# Nanobody substitutions against a bacterial DUF3786 domain-containing protein

The target is a bacterial DUF3786 domain-containing protein: MLYNRCSEVDENFWRDLAQADPEDILQRTGVRRNHNALHIPYFNRELVVDQEQRRIFLADAPADEPGFRRCLITLLYLLLIDKSALGPPVSPLELPGATMFFQQSGPHAIPSAPLEERFGRDLPGFLEVGRRLGAETRAGGDAALAFRVFPGLTVEVILWLADDEFPAQVSFTVPAQLHRFWQHDAVLGLLGVVVKELLQADTPAAK

The starting nanobody, numbered sequentially along its chain: EVQLVESGGGVVQPGGSLRLSCVASRIKIRYITIAWYRQTPGNQRDWLATIGVMGLIEYADSVKGRFTVSRDNAKNTVYLQMNSLRPEDTALYYCRDVQTDYWGQGTLVTVSS

Folding the sequences together gives this model.
């Protein structure tokens, strides 16, 4: 993929944000506005969206800008999501049109494999990164964790541990009706952000 | 209702090139994932390429290396650049928002010697 940095997001998304009614954004998402910035809960942290400078950054680490994917899904959230219209957790594969988009392998594969490889025999490690990211526990699998990526946009990660007969399995949920607001490659991007956050929270240096 | 209109088809010789256009109305192309398909009479529509909102691009093996999809958000248009055309590429070509069941009229490409 060629896109790596927030600055590579098409400037027309920023123009759309500048032209959007700020009160509509606040009503649909419940995010907070403070002077010239939007403040968005992001896991147990906060993203700051500075429309004037066209920057998106973590409030507690402003020199560490999000990459392209995190930046674009943040803009798509602000521009498109109505959290009151999202429904209960469903598999991404249950969203209308999903089976024509998601594949078993390649760039459109649901990104479960890295988590299966890392946590498939390490339940305590899975629960610990959940705690670090502020996840809530859920029923399901050998363990299931709910991660609030943005307000109203919760992703569940459900882990079945490997055993003698079967490899580990990870599955995800997203809110029902997400397809009304986002295309499936943005849903894939969201899952990629969750995977990256879990793996980054697992590093010994991050403790 | 969303409308995607295909154009740019025509008659070309084998080895030639064509650029097809997919112009959106009533929506901004930067918010939708567009796929190209083609169809010959009596057959199912074949998927060719997809370009996503997040910038992921995929091609069917049958066209990889010969066809290129691109997007121009300022013109609200997705393109399919078709090079090294073969008689087997003769078909009606469609672009489509992957999350709807809408199919336009398509644009006809004829590759003949």
């Amino acid at each position: 993929m060629l896109y790596n940095r927030c600055s590579e997001v098409d400037e027309n998304f920023w123009r759309d944000l500048a032209q959007a009614d700020p009160e509509d954004i606040l009503q649909r998402t419940g995010v907070r506005r403070n002077h010239n910035a939007l403040h968005i809960p992001y896991f147990n942290r906060e993203l700051v969206v500075d429309q004037e400078q066209r920057r998106i950054f973590l409030a507690d680490a402003p020199a560490d800008e999000p990459g392209f994917r995190r930046c674009l899904i943040t803009l798509l959230y602000l521009l498109l999501i109505d959290k009151s219209a999202l429904g209960p957790p469903v598999s991404p594969l249950e969203l209308p049109g999903a089976t024509m988009f998601f594949q078993q392998s390649g760039p459109h594969a649901i990104p479960s494999a890295p988590l299966e490889e890392r946590f498939g025999r390490d339940l305590p490690g899975f629960l610990e990164v959940g705690r670090r990211l502020g996840a809530e526990t859920r029923a399901g699998g050998d363990a299931a964790l709910a991660f609030r990526v943005f307000p109203g946009l919760t992703v569940e990660v459900i882990l079945w541990l490997a055993d003698d007969e079967f490899p580990a399995q990870v599955s995800f949920t997203v809110p029902a009706q997400l397809h009304r607001f986002w295309q499936h490659d943005a849903v894939l991007g969201l899952l990629g952000v969750v995977v990256k956050e879990l793996l980054q929270a697992d590093t010994p240096a991050a403790k | 209702e969303v409308q995607l209109v295909e154009s740019g088809g025509g008659v070309v010789q084998p080895g030639g090139s064509l650029r097809l256009s997919c112009v959106a109305s009533r929506i901004k192309i930067r918010y939708i994932t567009i796929a190209w398909y083609r169809q010959t009479p009596g057959n199912q529509r074949d998927w060719l390429a997809t370009i996503g909102v997040m910038g992921l691009i995929e091609y069917a093996d049958s066209v990889k290396g010969r066809f290129t999809v691109s997007r121009d958000n300022a013109k609200n248009t997705v393109y399919l650049q078709m090079n090294s055309l073969r008689p087997e590429d003769t078909a009606l070509y469609y672009c489509r928002d992957v999350q709807t069941d809408y199919w336009g009229q398509g644009t006809l490409v004829t590759v003949s010697s």

Every structure and every effect on binding described here is a computed prediction, with no experimental measurement behind it.

## 1. L56E

The first design makes the CDR2 substitution L56E, and the predicted effect is neutral. The leucine packs against target loop residues P107 and H108, whereas the glutamate only grazes target R69. Nanobody E58 and D97 also lose their hydrogen bonds to target H108 and Q183. The leucine's packing appears dispensable, and the starting sequence remains the template.

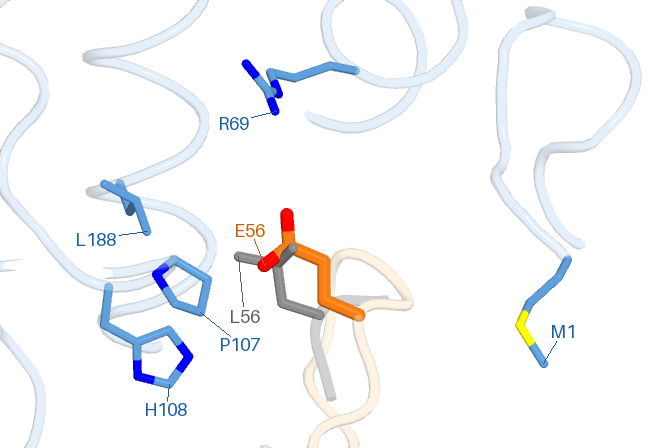
L56E is shown with the old side chain in gray, the new one in orange, and target residues including R69, P107 and H108 in blue. In every panel, a dashed line is a polar contact in that particular model; the discussion ignores those that don't recur across predictions.

## 2. Y31W

For Y31W, in CDR1, the predicted effect is strongly negative. The tyrosine lies against a hydrophobic helical patch formed by target F13, L76, L79 and L80, and hydrogen-bonds to target D16. With tryptophan, the nanobody cannot be placed reliably. The larger indole may not fit, and it lacks the tyrosine's hydroxyl. The template keeps Y31.

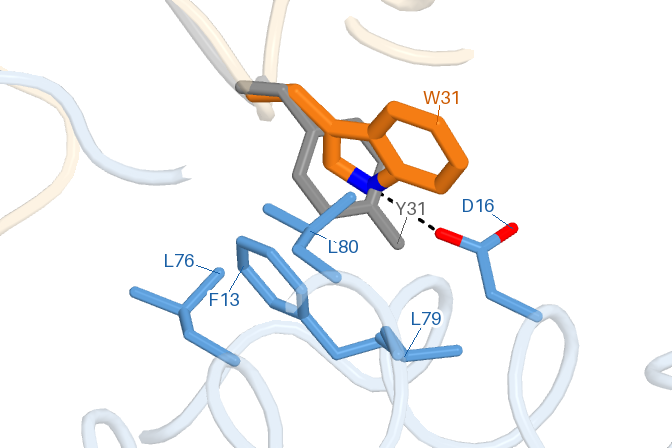
Y31W is shown with target F13, D16, L76, L79 and L80.

## 3. G52D

G52D, in CDR2, has a strongly negative predicted effect. The glycine makes only glancing contact with target D185, and the aspartate design yields no trustworthy complex. Placing one carboxylate beside another is a plausible cause, especially where the target's acid already accepts hydrogen bonds from the nanobody. The substitution is dropped.

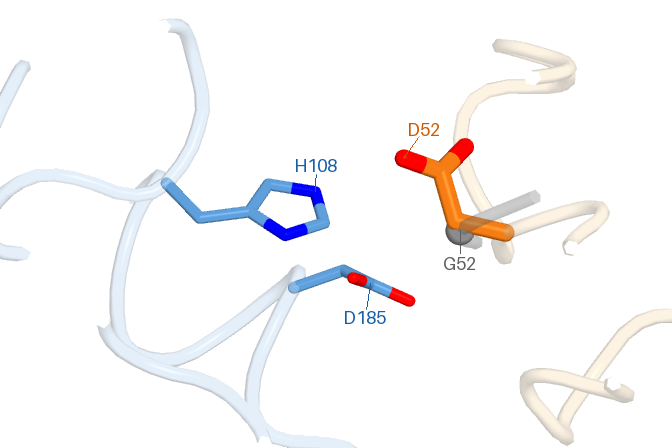
G52D is shown with target H108 and D185.

## 4. G52M

With G52M, the predicted effect is positive. Where glycine hardly reaches the target, methionine packs against its F101, H108 and D185. Nanobody L56 meanwhile loses its packing on target P107 and H108. A flexible, uncharged side chain seems able to fill this space without the repulsion an aspartate would bring. This design becomes the template.

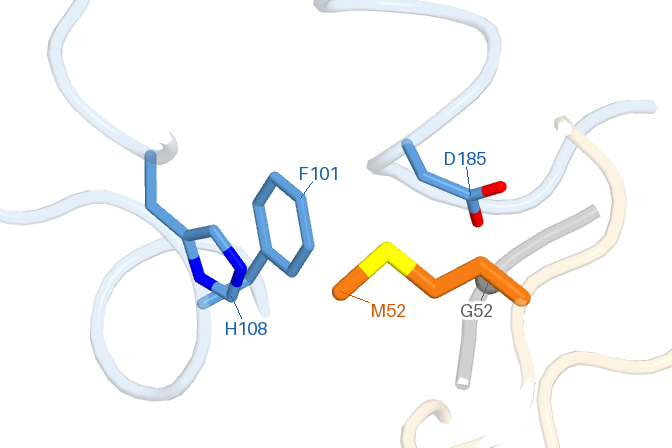
G52M is shown with target F101, H108 and D185.

## 5. Q99N

Shortening a CDR3 amide with Q99N gives a positive predicted effect. Like glutamine, asparagine hydrogen-bonds to the backbone of target H179, W182 and H184 and packs on Q183 and H184, but it adds a further hydrogen bond to H184. Elsewhere, nanobody T33 gains packing on target D185, and nanobody R96 on target M100. The shorter amide probably seats the loop more snugly. N99 joins M52 in the template.

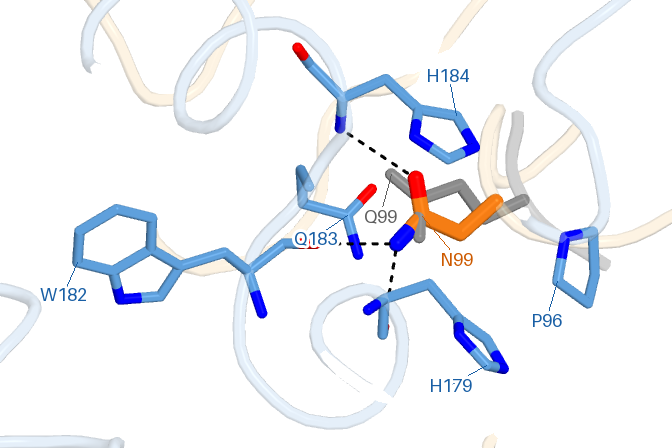
Q99N is shown with target H179, W182, Q183 and H184.

## 6. D97G

The predicted effect of D97G, also in CDR3, is negative. In this template the aspartate only brushes target Q183, and glycine makes no consistent contact. So little is lost that the contacts hardly explain the result. The aspartate does hydrogen-bond to Q183 in the starting model, and glycine may also loosen the loop. D97 stays.

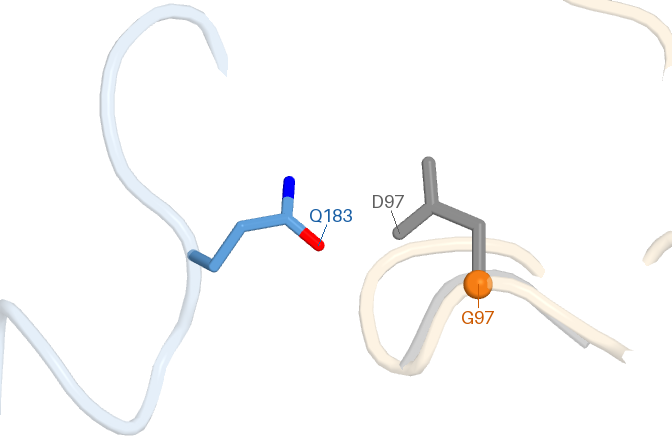
D97G is shown with target Q183.

## 7. N99L

N99L has a negative predicted effect. Leucine, close to asparagine in size, still packs on target Q183 and H184, but all the hydrogen bonds from this position disappear. Nanobody T33 also loses its backbone hydrogen bond to target Q183. Filling the space is evidently not enough beside a backbone that offers polar partners, and the template retains N99.

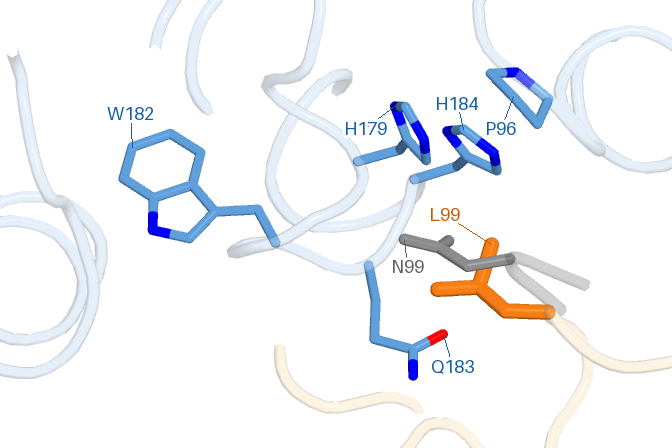
N99L is shown with target H179, W182, Q183 and H184.

## 8. R30F

Substituting R30F in CDR1 leaves the prediction essentially unchanged. Arginine packs on target N12 and F13 and forms a salt bridge with D16, while phenylalanine simply packs on all three. Nanobody R71 gains a salt bridge to target D10, and nanobody M54 trades packing on target R69, L72 and I73 for F68. These changes may offset one another, and the template keeps R30.

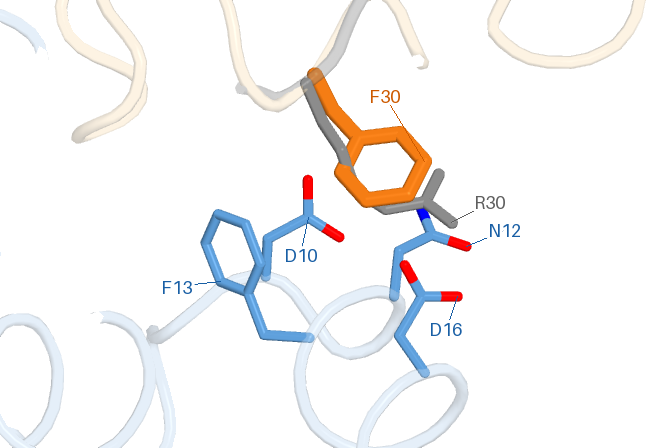
R30F is shown with target D10, N12, F13 and D16.

## 9. M52Y

For M52Y, the predicted effect is strongly negative. Tyrosine keeps methionine's packing on target F101, H108 and D185, and even adds a hydrogen bond to H108. However, nanobody N99 loses its bond to the target H184 backbone, and nanobody T33 and R96 lose packing on target D185 and M100. The rigid ring may push these neighbours out of position, though the contacts only partly explain so large a drop. M52 remains.

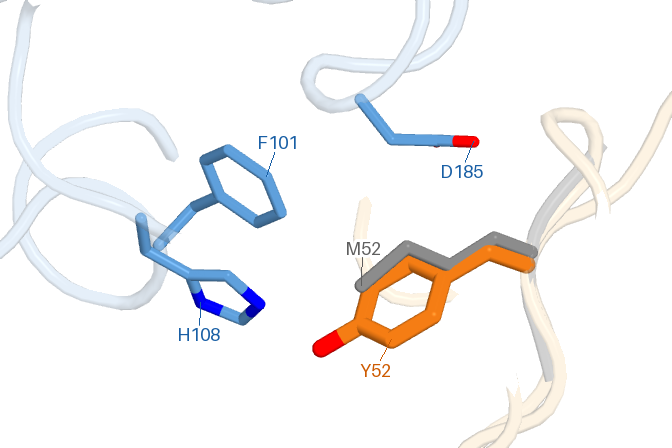
M52Y is shown with target F101, H108 and D185.

## 10. R96I

At the base of CDR3, R96I gives a negative predicted effect. Both side chains pack on target M100, so the local contact offers no explanation. Farther away, nanobody T33 loses packing on target D185, and nanobody M54 shifts from target R69 and L72 toward Y3 and F68. Arginine may help hold the overall arrangement, and it stays in the template.

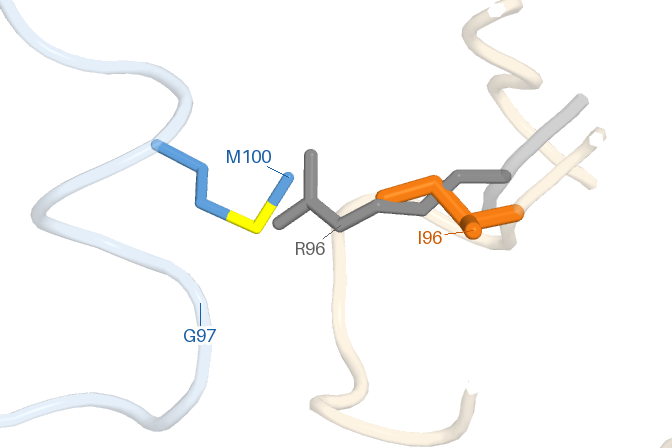
R96I is shown with target G97 and M100.

## 11. Y31W

Y31W returns, now on the template carrying M52 and N99, and the predicted effect is again strongly negative. Tyrosine still covers target F13, L76, L79 and L80 and hydrogen-bonds to D16, while tryptophan again leaves the binding mode unresolved. The changes in CDR2 and CDR3 apparently do nothing to accommodate it, so Y31 is kept.

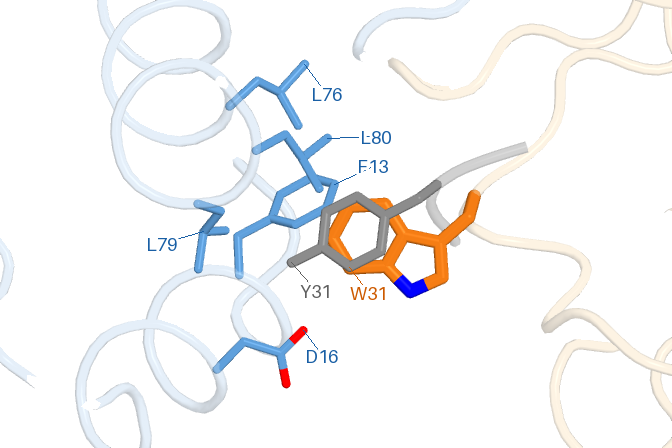
Y31W is shown with target F13, D16, L76, L79 and L80.

## 12. I32S

The CDR1 substitution I32S has a strongly negative predicted effect. Isoleucine makes only marginal contact with target Q183, yet with serine no dependable complex emerges. Direct contacts cannot account for this. The hydrophobic side chain may instead brace the loop that presents nanobody Y31 and T33 on either side. I32 is retained.

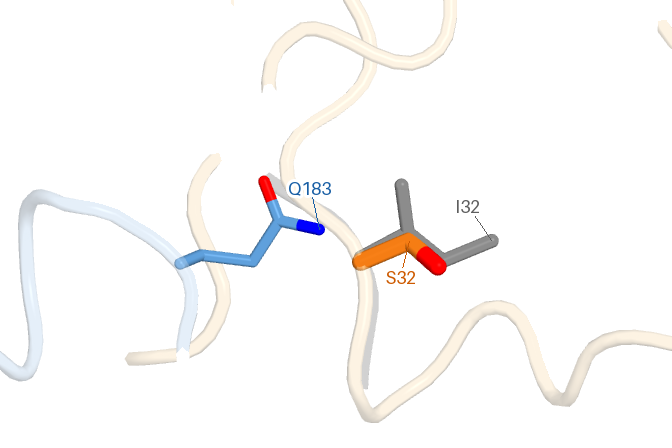
I32S is shown with target Q183.

## 13. L56G

Removing a CDR2 side chain with L56G has a positive predicted effect. By now the leucine only skims target Y3, whereas glycine makes a backbone hydrogen bond to it. Nanobody M52 gives up packing on target F101 and H108 but keeps D185. Since glutamate here was neutral on the starting template, the benefit probably comes from glycine's small size or backbone freedom. This design is the new template.

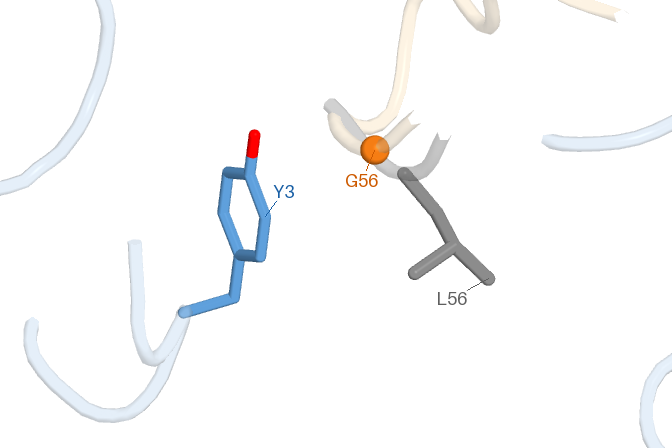
L56G is shown with target Y3.

## 14. R30Y

The predicted effect of R30Y is neutral. Tyrosine preserves the packing on target N12 and F13, and replaces the salt bridge to D16 with packing and a hydrogen bond. Together with R30F, this suggests that a large side chain can serve here without a positive charge. With no clear gain, the template keeps arginine.

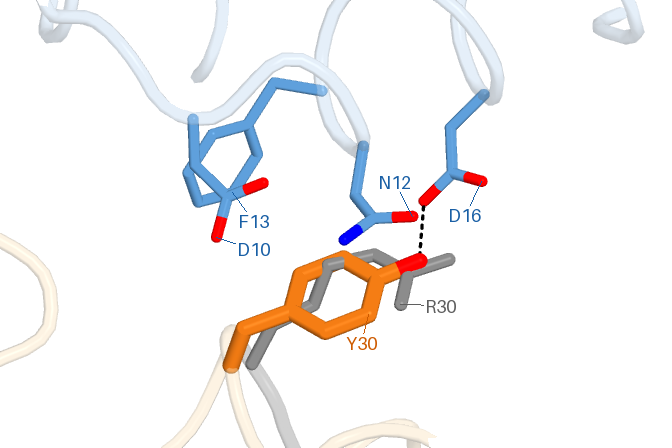
R30Y is shown with target D10, N12, F13 and D16.

## 15. Y31G

With Y31G, the predicted effect is strongly negative. Glycine removes both the ring that covers target F13, L76, L79 and L80 and the hydroxyl available to D16, and the nanobody has no credible placement. Since enlarging the residue is also costly, the site seems to need tyrosine's particular shape and polarity. Y31 stays.

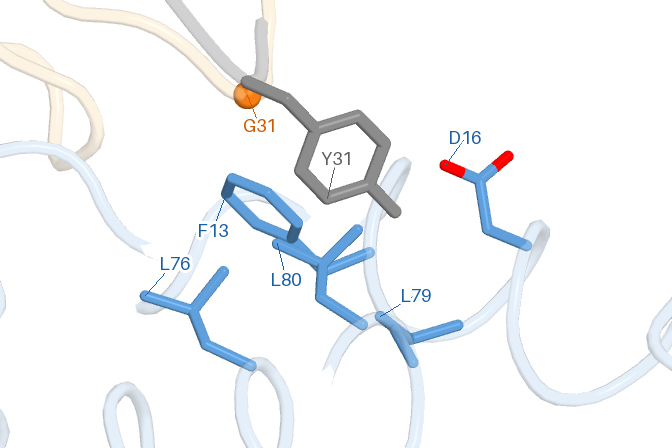
Y31G is laid onto the earlier design's pose, with target F13, D16, L76, L79 and L80.

## 16. D97T

D97T produces a negative predicted effect. In the current template the aspartate hydrogen-bonds to target Q183, while threonine makes no lasting contact. Nanobody T33 also loses its packing on target Q183 and D185 and its hydrogen bond to D185. As with glycine, removing the carboxylate appears to weaken the hold around Q183. The template keeps D97.

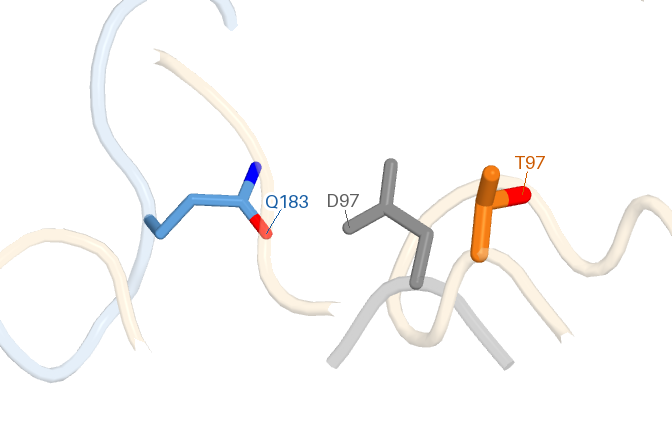
D97T is shown with target Q183.

## 17. T33R

For T33R, in CDR1, the predicted effect is negative. Threonine hydrogen-bonds to target D185 and, through its backbone, to Q183. Arginine packs on both and bonds to Q183, but forms neither a hydrogen bond nor a salt bridge with D185. Nanobody Y37 and R96 lose target M100, and nanobody G56 loses its bond to target Y3. The long side chain probably fits poorly despite its complementary charge, so T33 remains.

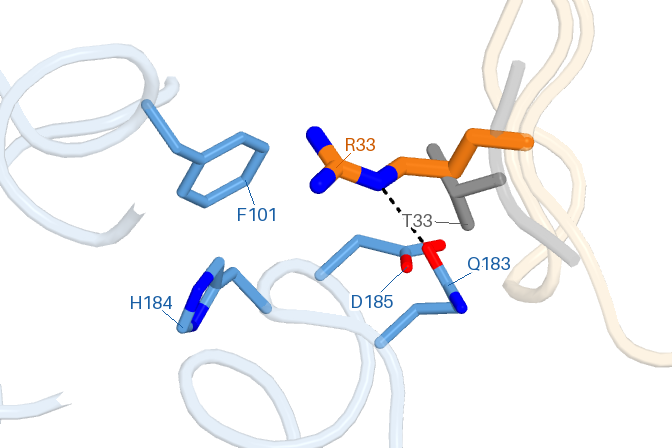
T33R is shown with target F101, Q183, H184 and D185.

## The resulting design

The best design is number 13, which carries G52M, Q99N and L56G. Its predicted improvement over the start is large, and its interface is modelled with confidence.

Its sequence is: EVQLVESGGGVVQPGGSLRLSCVASRIKIRYITIAWYRQTPGNQRDWLATIMVMGGIEYADSVKGRFTVSRDNAKNTVYLQMNSLRPEDTALYYCRDVNTDYWGQGTLVTVSS

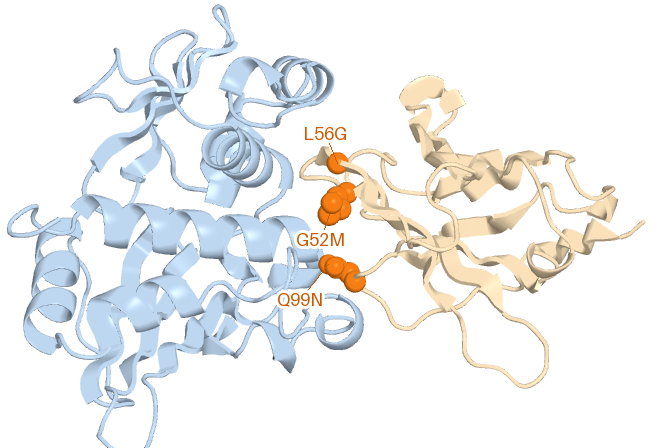
The whole final complex is shown with the target in pale blue, the nanobody in pale orange, and side chains that differ from the start as orange spheres.

## What this target wants

On the target's helical patch of F13, L76, L79 and L80, the predictions favor tyrosine at nanobody position 31, with a hydrogen bond to target D16. Nanobody K28 and R30 also pair with that acid, although position 30 tolerates phenylalanine or tyrosine. Nanobody V53 and M54 extend the hydrophobic cover to target L72, I73 and L76, while their backbones bond to target D185.

Along the target stretch from H179 to D185, the predictions favor compact polar side chains on the nanobody: threonine at 33, aspartate at 97 and asparagine at 99. In CDR2 they favor flexible, uncharged methionine at 52, beside target D185, and glycine at 56, whose backbone reaches target Y3. Nanobody I32 and R96 are worth preserving, although their direct contacts do not show why.

The most costly predicted changes to the nanobody are tryptophan or glycine at 31, serine at 32, and aspartate or tyrosine at 52. Arginine at 33, isoleucine at 96, glycine or threonine at 97, and leucine at 99 are also disfavored. An extra local contact, as with M52Y, is no guarantee of a better predicted interface when neighbouring contacts are lost.